User: The target is a DUF3024 domain-containing protein from Vibrio.

Target sequence: MSVVNLILHQLEKAAELACHRRNQNLPFEVGTANYAVVEQGVVFMQNHYKMDSNHSDYSSVVAKITYTEHPLYWSLWLRQETQGTETWIPYEYLSGSRTLKEVIEVVVMDPHNSIWFQK

Starting antibody Fv, with heavy (HC) and light (LC) chains each numbered sequentially: VH: QVQLQESGPGLVKPSETLSVTCTVSGGSISSGNYYWGWIRQPPGKGLEWIGSIFNGAFKYYNPSLKSRVTISVDTSKNQFSLKLSSVTAADTAVYYCARNGGPPRSRTGSRFPGYFLHWGQGTLVTVSS VL: DIQMTQSPSTLSASVGDSVTITCRASQSISSYLAWYQQKPGKAPKLLIYKASNLQSGVPSRFSGSGSGTEFTLTISSLQPDDFATYYCQQEYSLEWTFGQGTKLEIK

In silico complex, binder last:
């Protein structure tokens, strides 16, 4: 069995829980936090609803967690768009950790209010 | 409804690069966040996932093909493309493009679906001298 | 990656029969498994997602079950339209993989 599948599984479970915890604190009309799997990581998204409340109007990718395997290390990135070009910048208050829980708590708590509600 | 249509060369010589393009209509490849994928099927054989791209930028590939595969997006033409380098007869297949089922609405923190709901009709590419 | 093994490879049956196709994963995939039907010359068609959820427009004689490593697709009261090849796909994690297929042939 590939060790990569186990690491990604751990990350997916953590991302699912993070989005669930995030959603517990979101006003219903704002929408939902969800995630998608990408190569060696996950991306976090904020789904936005139309005024009719039955359909997502659009999704904004806001952050991602990536990992390395040797050593096992978790990196947190924010999405930034500059002049039509999307780039990823390290999260300045915690760019990475050997502990996935530490990175996940930052995503959930968003202590500087800079992860989920970017432009 | 979103519709996908593959176009490809039909015939490619061994050692060259296979290139297939998926044209999307009835929706925008740049609107919303979806997995856009390539799946192939050798004649008379099963389905093999080649790779996918999410949100125009995030790519992942089948490990057995990763060294030879590139997926790219052209948003101005509403297209995404597959390039497979150094082909052999084993790369002869019908090539399908497909999109996942779309963003979840659930507040439980569900992930984007990994199943493919919308498929193109496929295009055969033969690798032969 | 997660390997998916289908059985049987070929299944012969008559109209009106009930059949079961099995898919086994090399590791737990929870309930994240999809089933597809494919007819000659056509793209695959999604039947079931997340092990047991019937896709819109799919007849109720199709049903799926299972979790963990073992999954089944059951087709009750076979119709002529059901003779096709069936594929499972794990939708659990990175490097999505398909089973090798089960061809359902008319006896």
């Amino acid at each position: 069995m590939s060790v990569v599948n186990l690491i990604l599984h751990q990350l997916e479970k953590a991302a699912e829980l993070a989005c669930h915890r995030r959603n517990q604190n979101l006003p219903f009309e704002v929408g939902t936090a969800n995630y998608a799997v990408v190569e060696q990581g996950v991306v976090f998204m904020q789904n936005h609803y139309k005024m009719d409340s039955n359909h997502s109007d659009y999704s904004s990718v806001v952050a991602k967690i990536t990992y390395t395997e040797h050593p096992l290390y978790w990196s947190l990135w924010l999405r930034q768009e500059t002049q039509g070009t999307e780039t990823w910048i390290p999260y300045e208050y915690l760019s990475g950790s050997r502990t996935l829980k530490e990175v996940i708590e930052v995503v959930v708590m968003d202590p500087h209010n800079s992860i989920w509600f970017q432009k | 409804q979103v519709q996908l249509q593959e176009s490809g060369p039909g015939l490619v010589k061994p050692s060259e690069t296979l290139s297939v393009t998926c044209t999307v209509s009835g929706g925008s490849i740049s609107s919303g966040n979806y997995y856009w994928g390539w799946i192939r099927q050798p004649p008379g054989k099963g389905l093999e996932w080649i790779g996918s791209i999410f949100n125009g930028a995030f790519k992942y590939y089948n490990p057995s093909l990763k060294s030879r595969v590139t997926i790219s997006v052209d948003t101005s033409k509403n297209q995404f493309s597959l390039k497979l380098s150094s082909v052999t007869a084993a790369d002869t297949a019908v090539y399908y493009c497909a999109r996942n089922g779309g963003p979840p609405r659930s507040r439980t923190g569900s992930r984007f679906p990994g199943y493919f709901l919308h498929w193109g009709q496929g295009t055969l590419v033969t690798v032969s001298s | 990656d997660i390997q998916m093994t289908q059985s049987p490879s070929t299944l012969s049956a008559s109209v009106g029969d009930s059949v079961t196709i099995t898919c086994r994963a090399s590791q737990s995939i929870s309930s994240y498994l999809a089933w597809y039907q494919q007819k000659p010359g056509k793209a695959p068609k999604l039947l079931i997602y997340k092990a047991s959820n019937l896709q819109s427009g799919v007849p109720s004689r199709f049903s799926g079950s299972g979790s963990g490593t073992e999954f089944t697709l059951t087709i009750s009261s076979l119709q002529p339209d059901d003779f096709a090849t069936y594929y499972c796909q794990q939708e659990y994690s990175l490097e999505w993989t398909f089973g090798q297929g089960t061809k359902l042939e008319i006896k």

Model: All structures and effects on binding discussed here are computed predictions, not measurements.

User: What happens in the first trial, HC p.Phe112Ser/LC p.Ser93Tyr?

Model: Phe112, in CDR-H3, pairs its backbone with target Tyr35 and rests against Ala36 and Met45. Ser93, in CDR-L3, grazes target Leu8 and Glu12. The pair scores above the start and becomes the current lead. Ser112 loses Met45 but keeps the backbone pairing, which suggests the ring is dispensable, while Tyr93 meets target Asn5. Neither mutation can be credited alone.

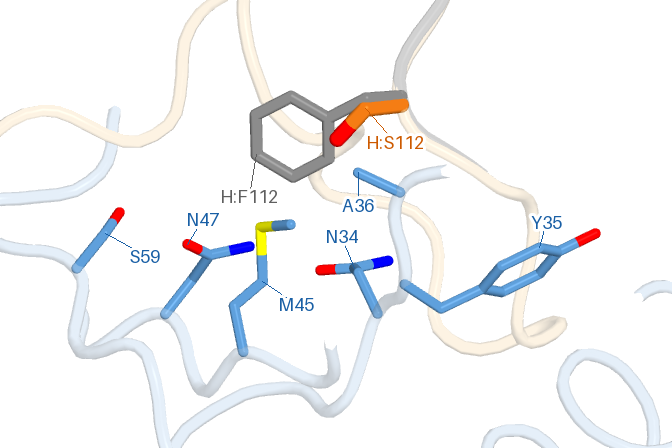
HC p.Phe112Ser near target Tyr35, Ala36 and Met45, with the old side chain gray, the new one orange and target residues blue. Only one of the repeated predictions is pictured each time, with dashes for its possible hydrogen bonds; the text goes by what most predictions agree on, which may be fewer bonds.

User: What about LC p.Tyr32His?

Model: This CDR-L1 tyrosine only brushes target Glu16. The prediction is essentially unchanged, so the current lead stays. His32 makes no lasting contact, and the position probably contributes little.

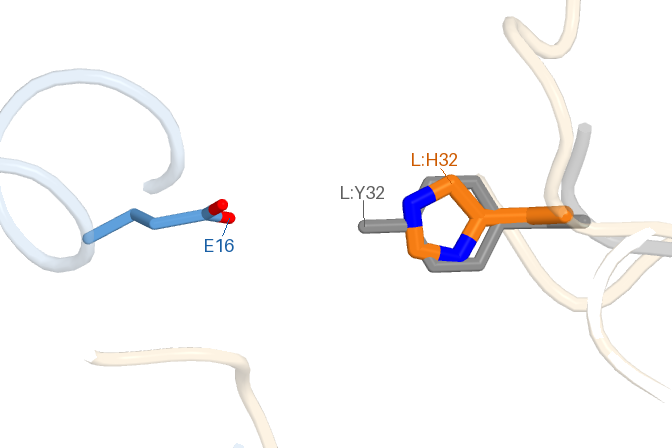
LC p.Tyr32His beside target Glu16.

User: And HC p.Gly56Arg/p.Gly101Gln/p.Arg111Lys?

Model: Neither glycine touches the target steadily. Arg111, in CDR-H3, forms a salt bridge with target Glu12 and lies against Tyr35. This design comes out ahead in the prediction and is carried forward. The pose shifts: Lys111 lies on target Tyr35 and Val37 without the salt bridge, while Arg56 and Gln101 make no stable contact. HC Ser112 and LC Ser28 gain hydrogen bonds to target Asn34 and His9, respectively. The new seating may explain the gain.

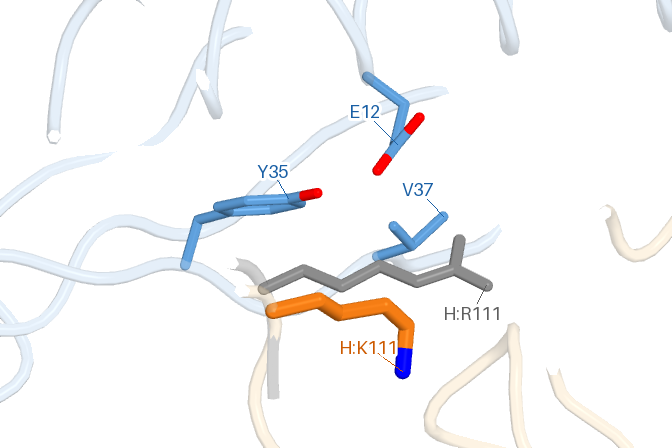
HC p.Arg111Lys with target Glu12, Tyr35 and Val37.

User: How does HC p.Arg105Leu fare?

Model: Arg105, in CDR-H3, leans on Tyr49 in a target loop. Leucine scores below the current lead. It still touches Tyr49, but the bond from HC Ser112 to target Asn34 disappears, so the substitution may subtly reposition CDR-H3.

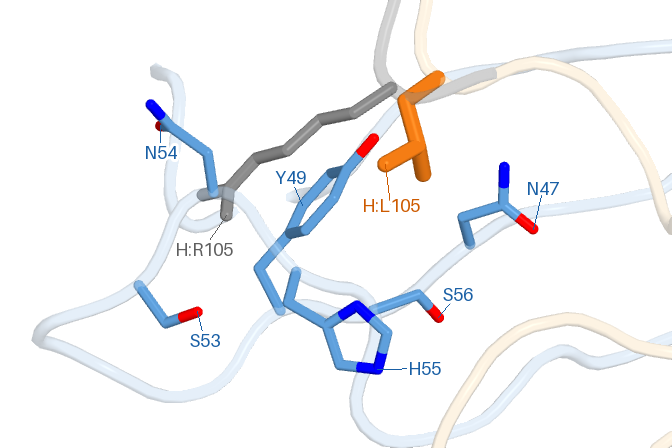
HC p.Arg105Leu near target Tyr49.

User: What does HC p.Arg107Pro do?

Model: Arg107's side chain hydrogen-bonds to the backbone of target Asn23 and Leu26, where a helix gives way to a loop. Its own backbone also bonds to Asn23. Proline is expected to hurt badly, and no reliable pose emerges. It cannot donate hydrogen bonds and restricts the backbone, which probably removes an anchor.

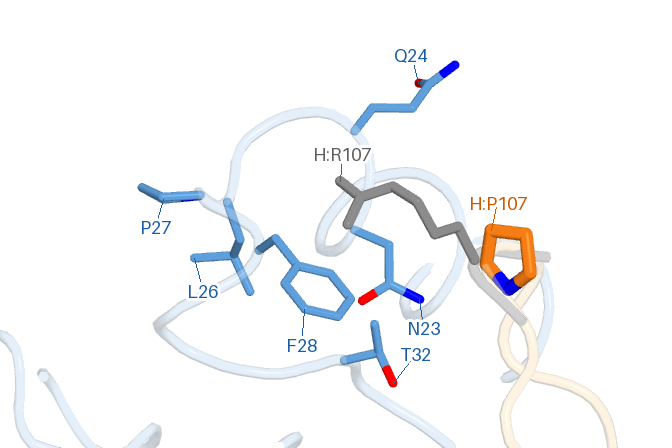
HC p.Arg107Pro near target Asn23, Leu26 and Phe28.

User: How about HC p.Gly32Thr/LC p.Ile29Leu?

Model: Gly32, in CDR-H1, has a backbone bond with target Asp57, and Ile29, in CDR-L1, skims target His9. Together the mutations come out behind in the prediction. Thr32 merely grazes target Ser56, Leu29 loses its contact, and the Asn34 and His9 bonds gained in trial 3 vanish. Either mutation could be distorting its loop.

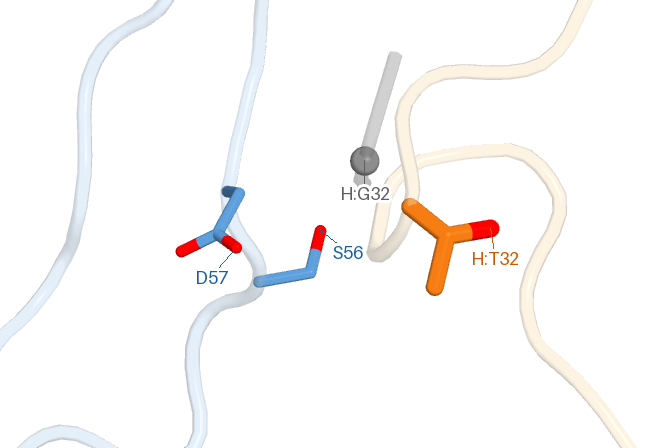
HC p.Gly32Thr beside target Ser56 and Asp57.

User: What comes of HC p.Phe58Arg?

Model: Phe58, in CDR-H2, sits against Val61 on a target strand. Arginine scores far below the current lead, with no dependable pose. A flexible, charged side chain is probably a poor substitute for a nonpolar ring against valine.

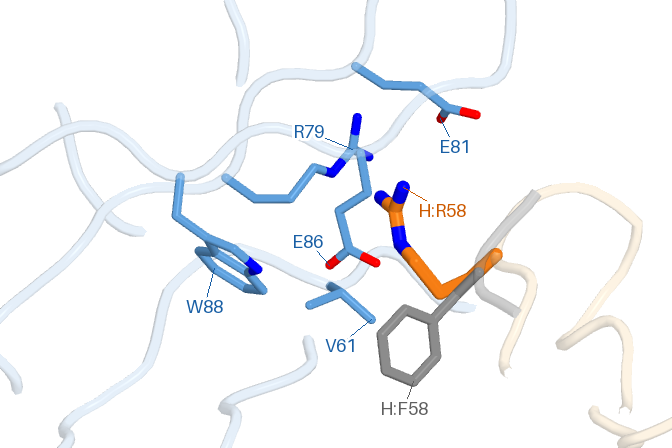
HC p.Phe58Arg among target Val61, Arg79, Glu86 and Trp88.

User: And HC p.Gly114Leu?

Model: Gly114, in CDR-H3, has no persistent target contact. The mutation is expected to help, and this design becomes the current lead. Leu114 stays off the target too, though HC Phe58 now reaches target Arg79. Leucine might steady the loop, but the contacts do not explain the gain.

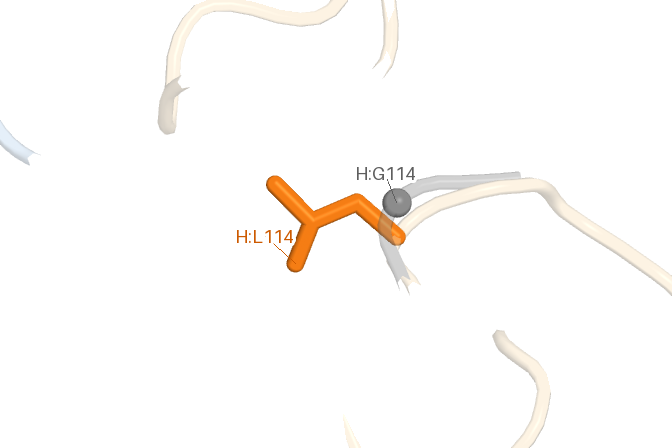
HC p.Gly114Leu, with no target residue close enough to draw.

User: What about HC p.Ser110Tyr?

Model: Ser110, in CDR-H3, bonds through its backbone to target Asn34. Tyrosine scores above the current lead and is kept. It lies against target Asn34, pairs its backbone with Tyr35 and hydrogen-bonds to Asn47. A ring with a polar tip seems to suit this surface, offering both packing and a bond. HC Arg107 loses some contact with target Asn23, while HC Ser31 gains Tyr58 and Ser59.

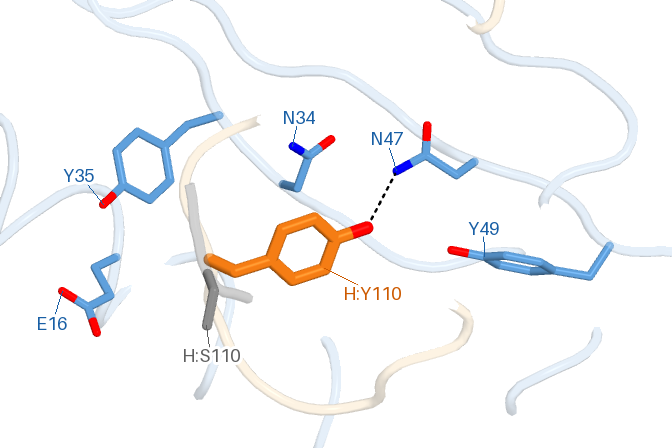
HC p.Ser110Tyr with target Asn34, Tyr35 and Asn47.

User: What happens with HC p.Tyr60Ser/HC p.Arg105Phe/LC p.Leu94Tyr?

Model: Tyr60, in CDR-H2, brushes target Val38, and Arg105 now rests on Phe28 and Tyr49. Leu94, in CDR-L3, contacts target Ala36 and Val38 and pairs its backbone with Val37. The combination falls far behind in the prediction. Ser60 loses contact and Phe105 touches more residues, but the pose shifts. Tyr94 loses the backbone pairing, and HC Ser31 leaves target Tyr58 and Ser59. Those losses may outweigh the added packing.

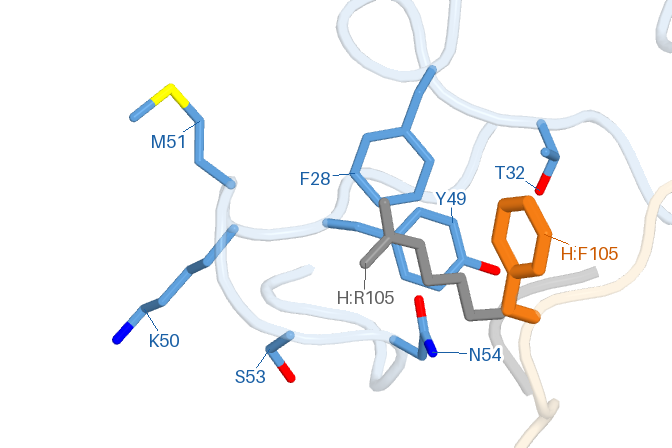
HC p.Arg105Phe near target Phe28, Thr32, Tyr49 and Asn54.

User: And HC p.Asn33Asp/p.Tyr35Phe/p.Tyr110Arg?

Model: In CDR-H1, Asn33 lies against target Tyr58, and HC Tyr35 grazes Ala36 and Met45. Tyr110 holds target Asn34, Tyr35 and Asn47. This set is expected to hurt greatly. Asp33 bonds to target Ser56 instead, Phe35 makes no firm contact, and Arg110 only skims the surface. Losing Tyr110's bonds is a plausible cause, though it is not isolated here.

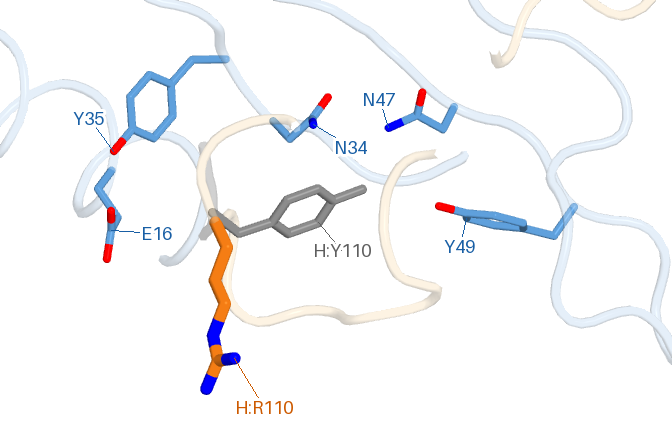
HC p.Tyr110Arg near target Glu16, Asn34, Tyr35 and Asn47.

User: How does HC p.Phe58Leu/LC p.Tyr93Arg do?

Model: Phe58 now nestles among target Val61, Arg79, Glu86 and Trp88, while Tyr93 touches Leu8. The pair scores below the current lead. Leu58 keeps only Val61 and Glu86, and Arg93 moves to target Val37 and Glu39. Leucine may be too small for the site, although either mutation could be responsible.

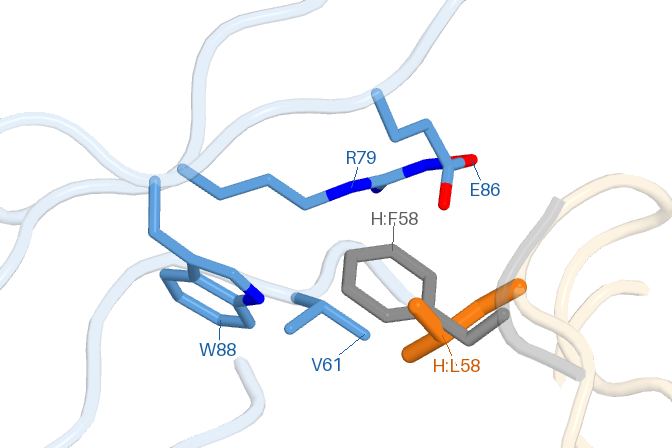
HC p.Phe58Leu among target Val61, Arg79, Glu86 and Trp88.

User: What about HC p.Tyr60Ile/LC p.Ser28Trp?

Model: Tyr60 lightly touches target Val38. Ser28, in CDR-L1, sits against target His9 and bonds to it through its backbone. The design comes out far behind in the prediction. Ile60 has no stable contact, and Trp28 covers target Met1 and His9 without the bond. HC Ser31 and Asn55 lose contacts too, so the bulky ring, the missing tyrosine or both may unsettle the wider interface.

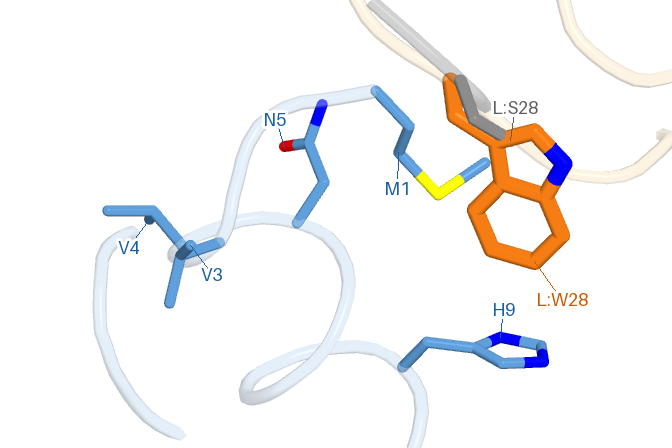
LC p.Ser28Trp near target Met1 and His9.

User: And HC p.Gly32Asp/p.Phe58Tyr?

Model: Gly32 now just brushes target Ser59, and Phe58 occupies its site by Val61 and Trp88. These mutations score far below the current lead. Asp32 forms a salt bridge with target Arg79 but approaches the like-charged Glu86. In the shifted pose, Tyr58 of the HC leaves that site for target Val38 and a hydrogen bond to Lys64. The new polar contacts apparently cannot repay the lost packing.

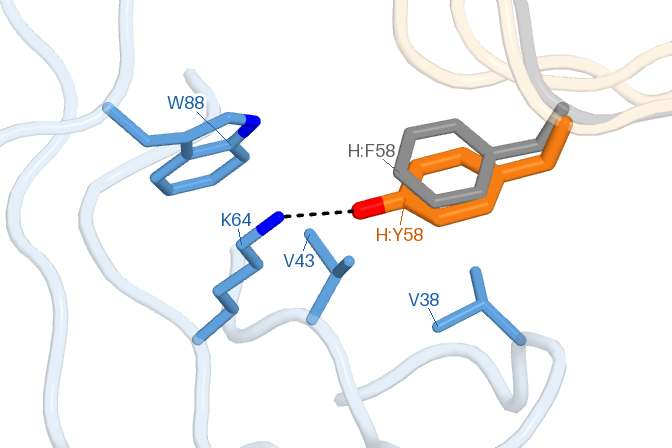
HC p.Phe58Tyr near target Val38, Lys64 and Trp88, with the old binder laid onto the new pose.

User: Which design is best overall?

Model: The design from trial 9 scores far above the start, with a confidently predicted interface. It carries HC p.Gly56Arg/p.Gly101Gln/p.Ser110Tyr/p.Arg111Lys/p.Phe112Ser/p.Gly114Leu and LC p.Ser93Tyr.

Its sequence: VH: QVQLQESGPGLVKPSETLSVTCTVSGGSISSGNYYWGWIRQPPGKGLEWIGSIFNRAFKYYNPSLKSRVTISVDTSKNQFSLKLSSVTAADTAVYYCARNQGPPRSRTGYKSPLYFLHWGQGTLVTVSS VL: DIQMTQSPSTLSASVGDSVTITCRASQSISSYLAWYQQKPGKAPKLLIYKASNLQSGVPSRFSGSGSGTEFTLTISSLQPDDFATYYCQQEYYLEWTFGQGTKLEIK

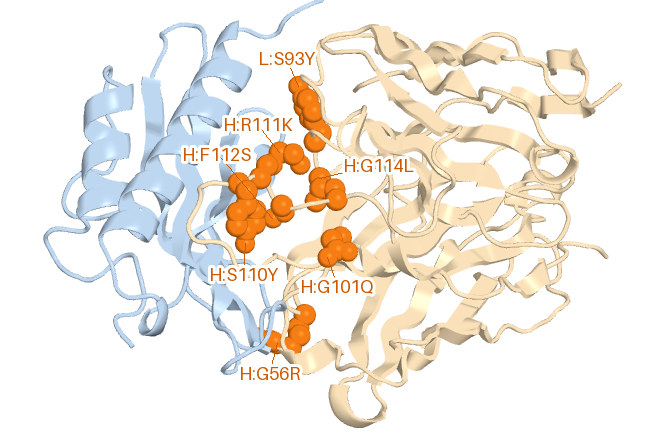
The final complex, with the target pale blue, the binder pale orange and side chains that differ from the start as orange spheres.

User: What does this target want from a binder?

Model: The predictions favor backbone pairing along the target strand from Tyr35 to Val37, supplied by HC Tyr110, HC Ser112 and LC Leu94. HC 110 suits an aromatic ring whose hydroxyl reaches target Asn47, while a small side chain suffices at HC 112. They also favor phenylalanine at HC 58 against target Val61 and Trp88, arginine at HC 107 to bond with the backbone of Asn23 and Leu26, and arginine at HC 105 beside Tyr49. LC Ser28 and Tyr92 hold the target helix around His9.

The clearest things to avoid are proline at HC 107 and arginine at HC 58. Replacing HC Gly32, Tyr60 or Tyr110, or enlarging LC Ser28 or Leu94, also looks unfavorable, though only combinations test these. Extra packing or a new salt bridge is not expected to help when the existing anchors are displaced.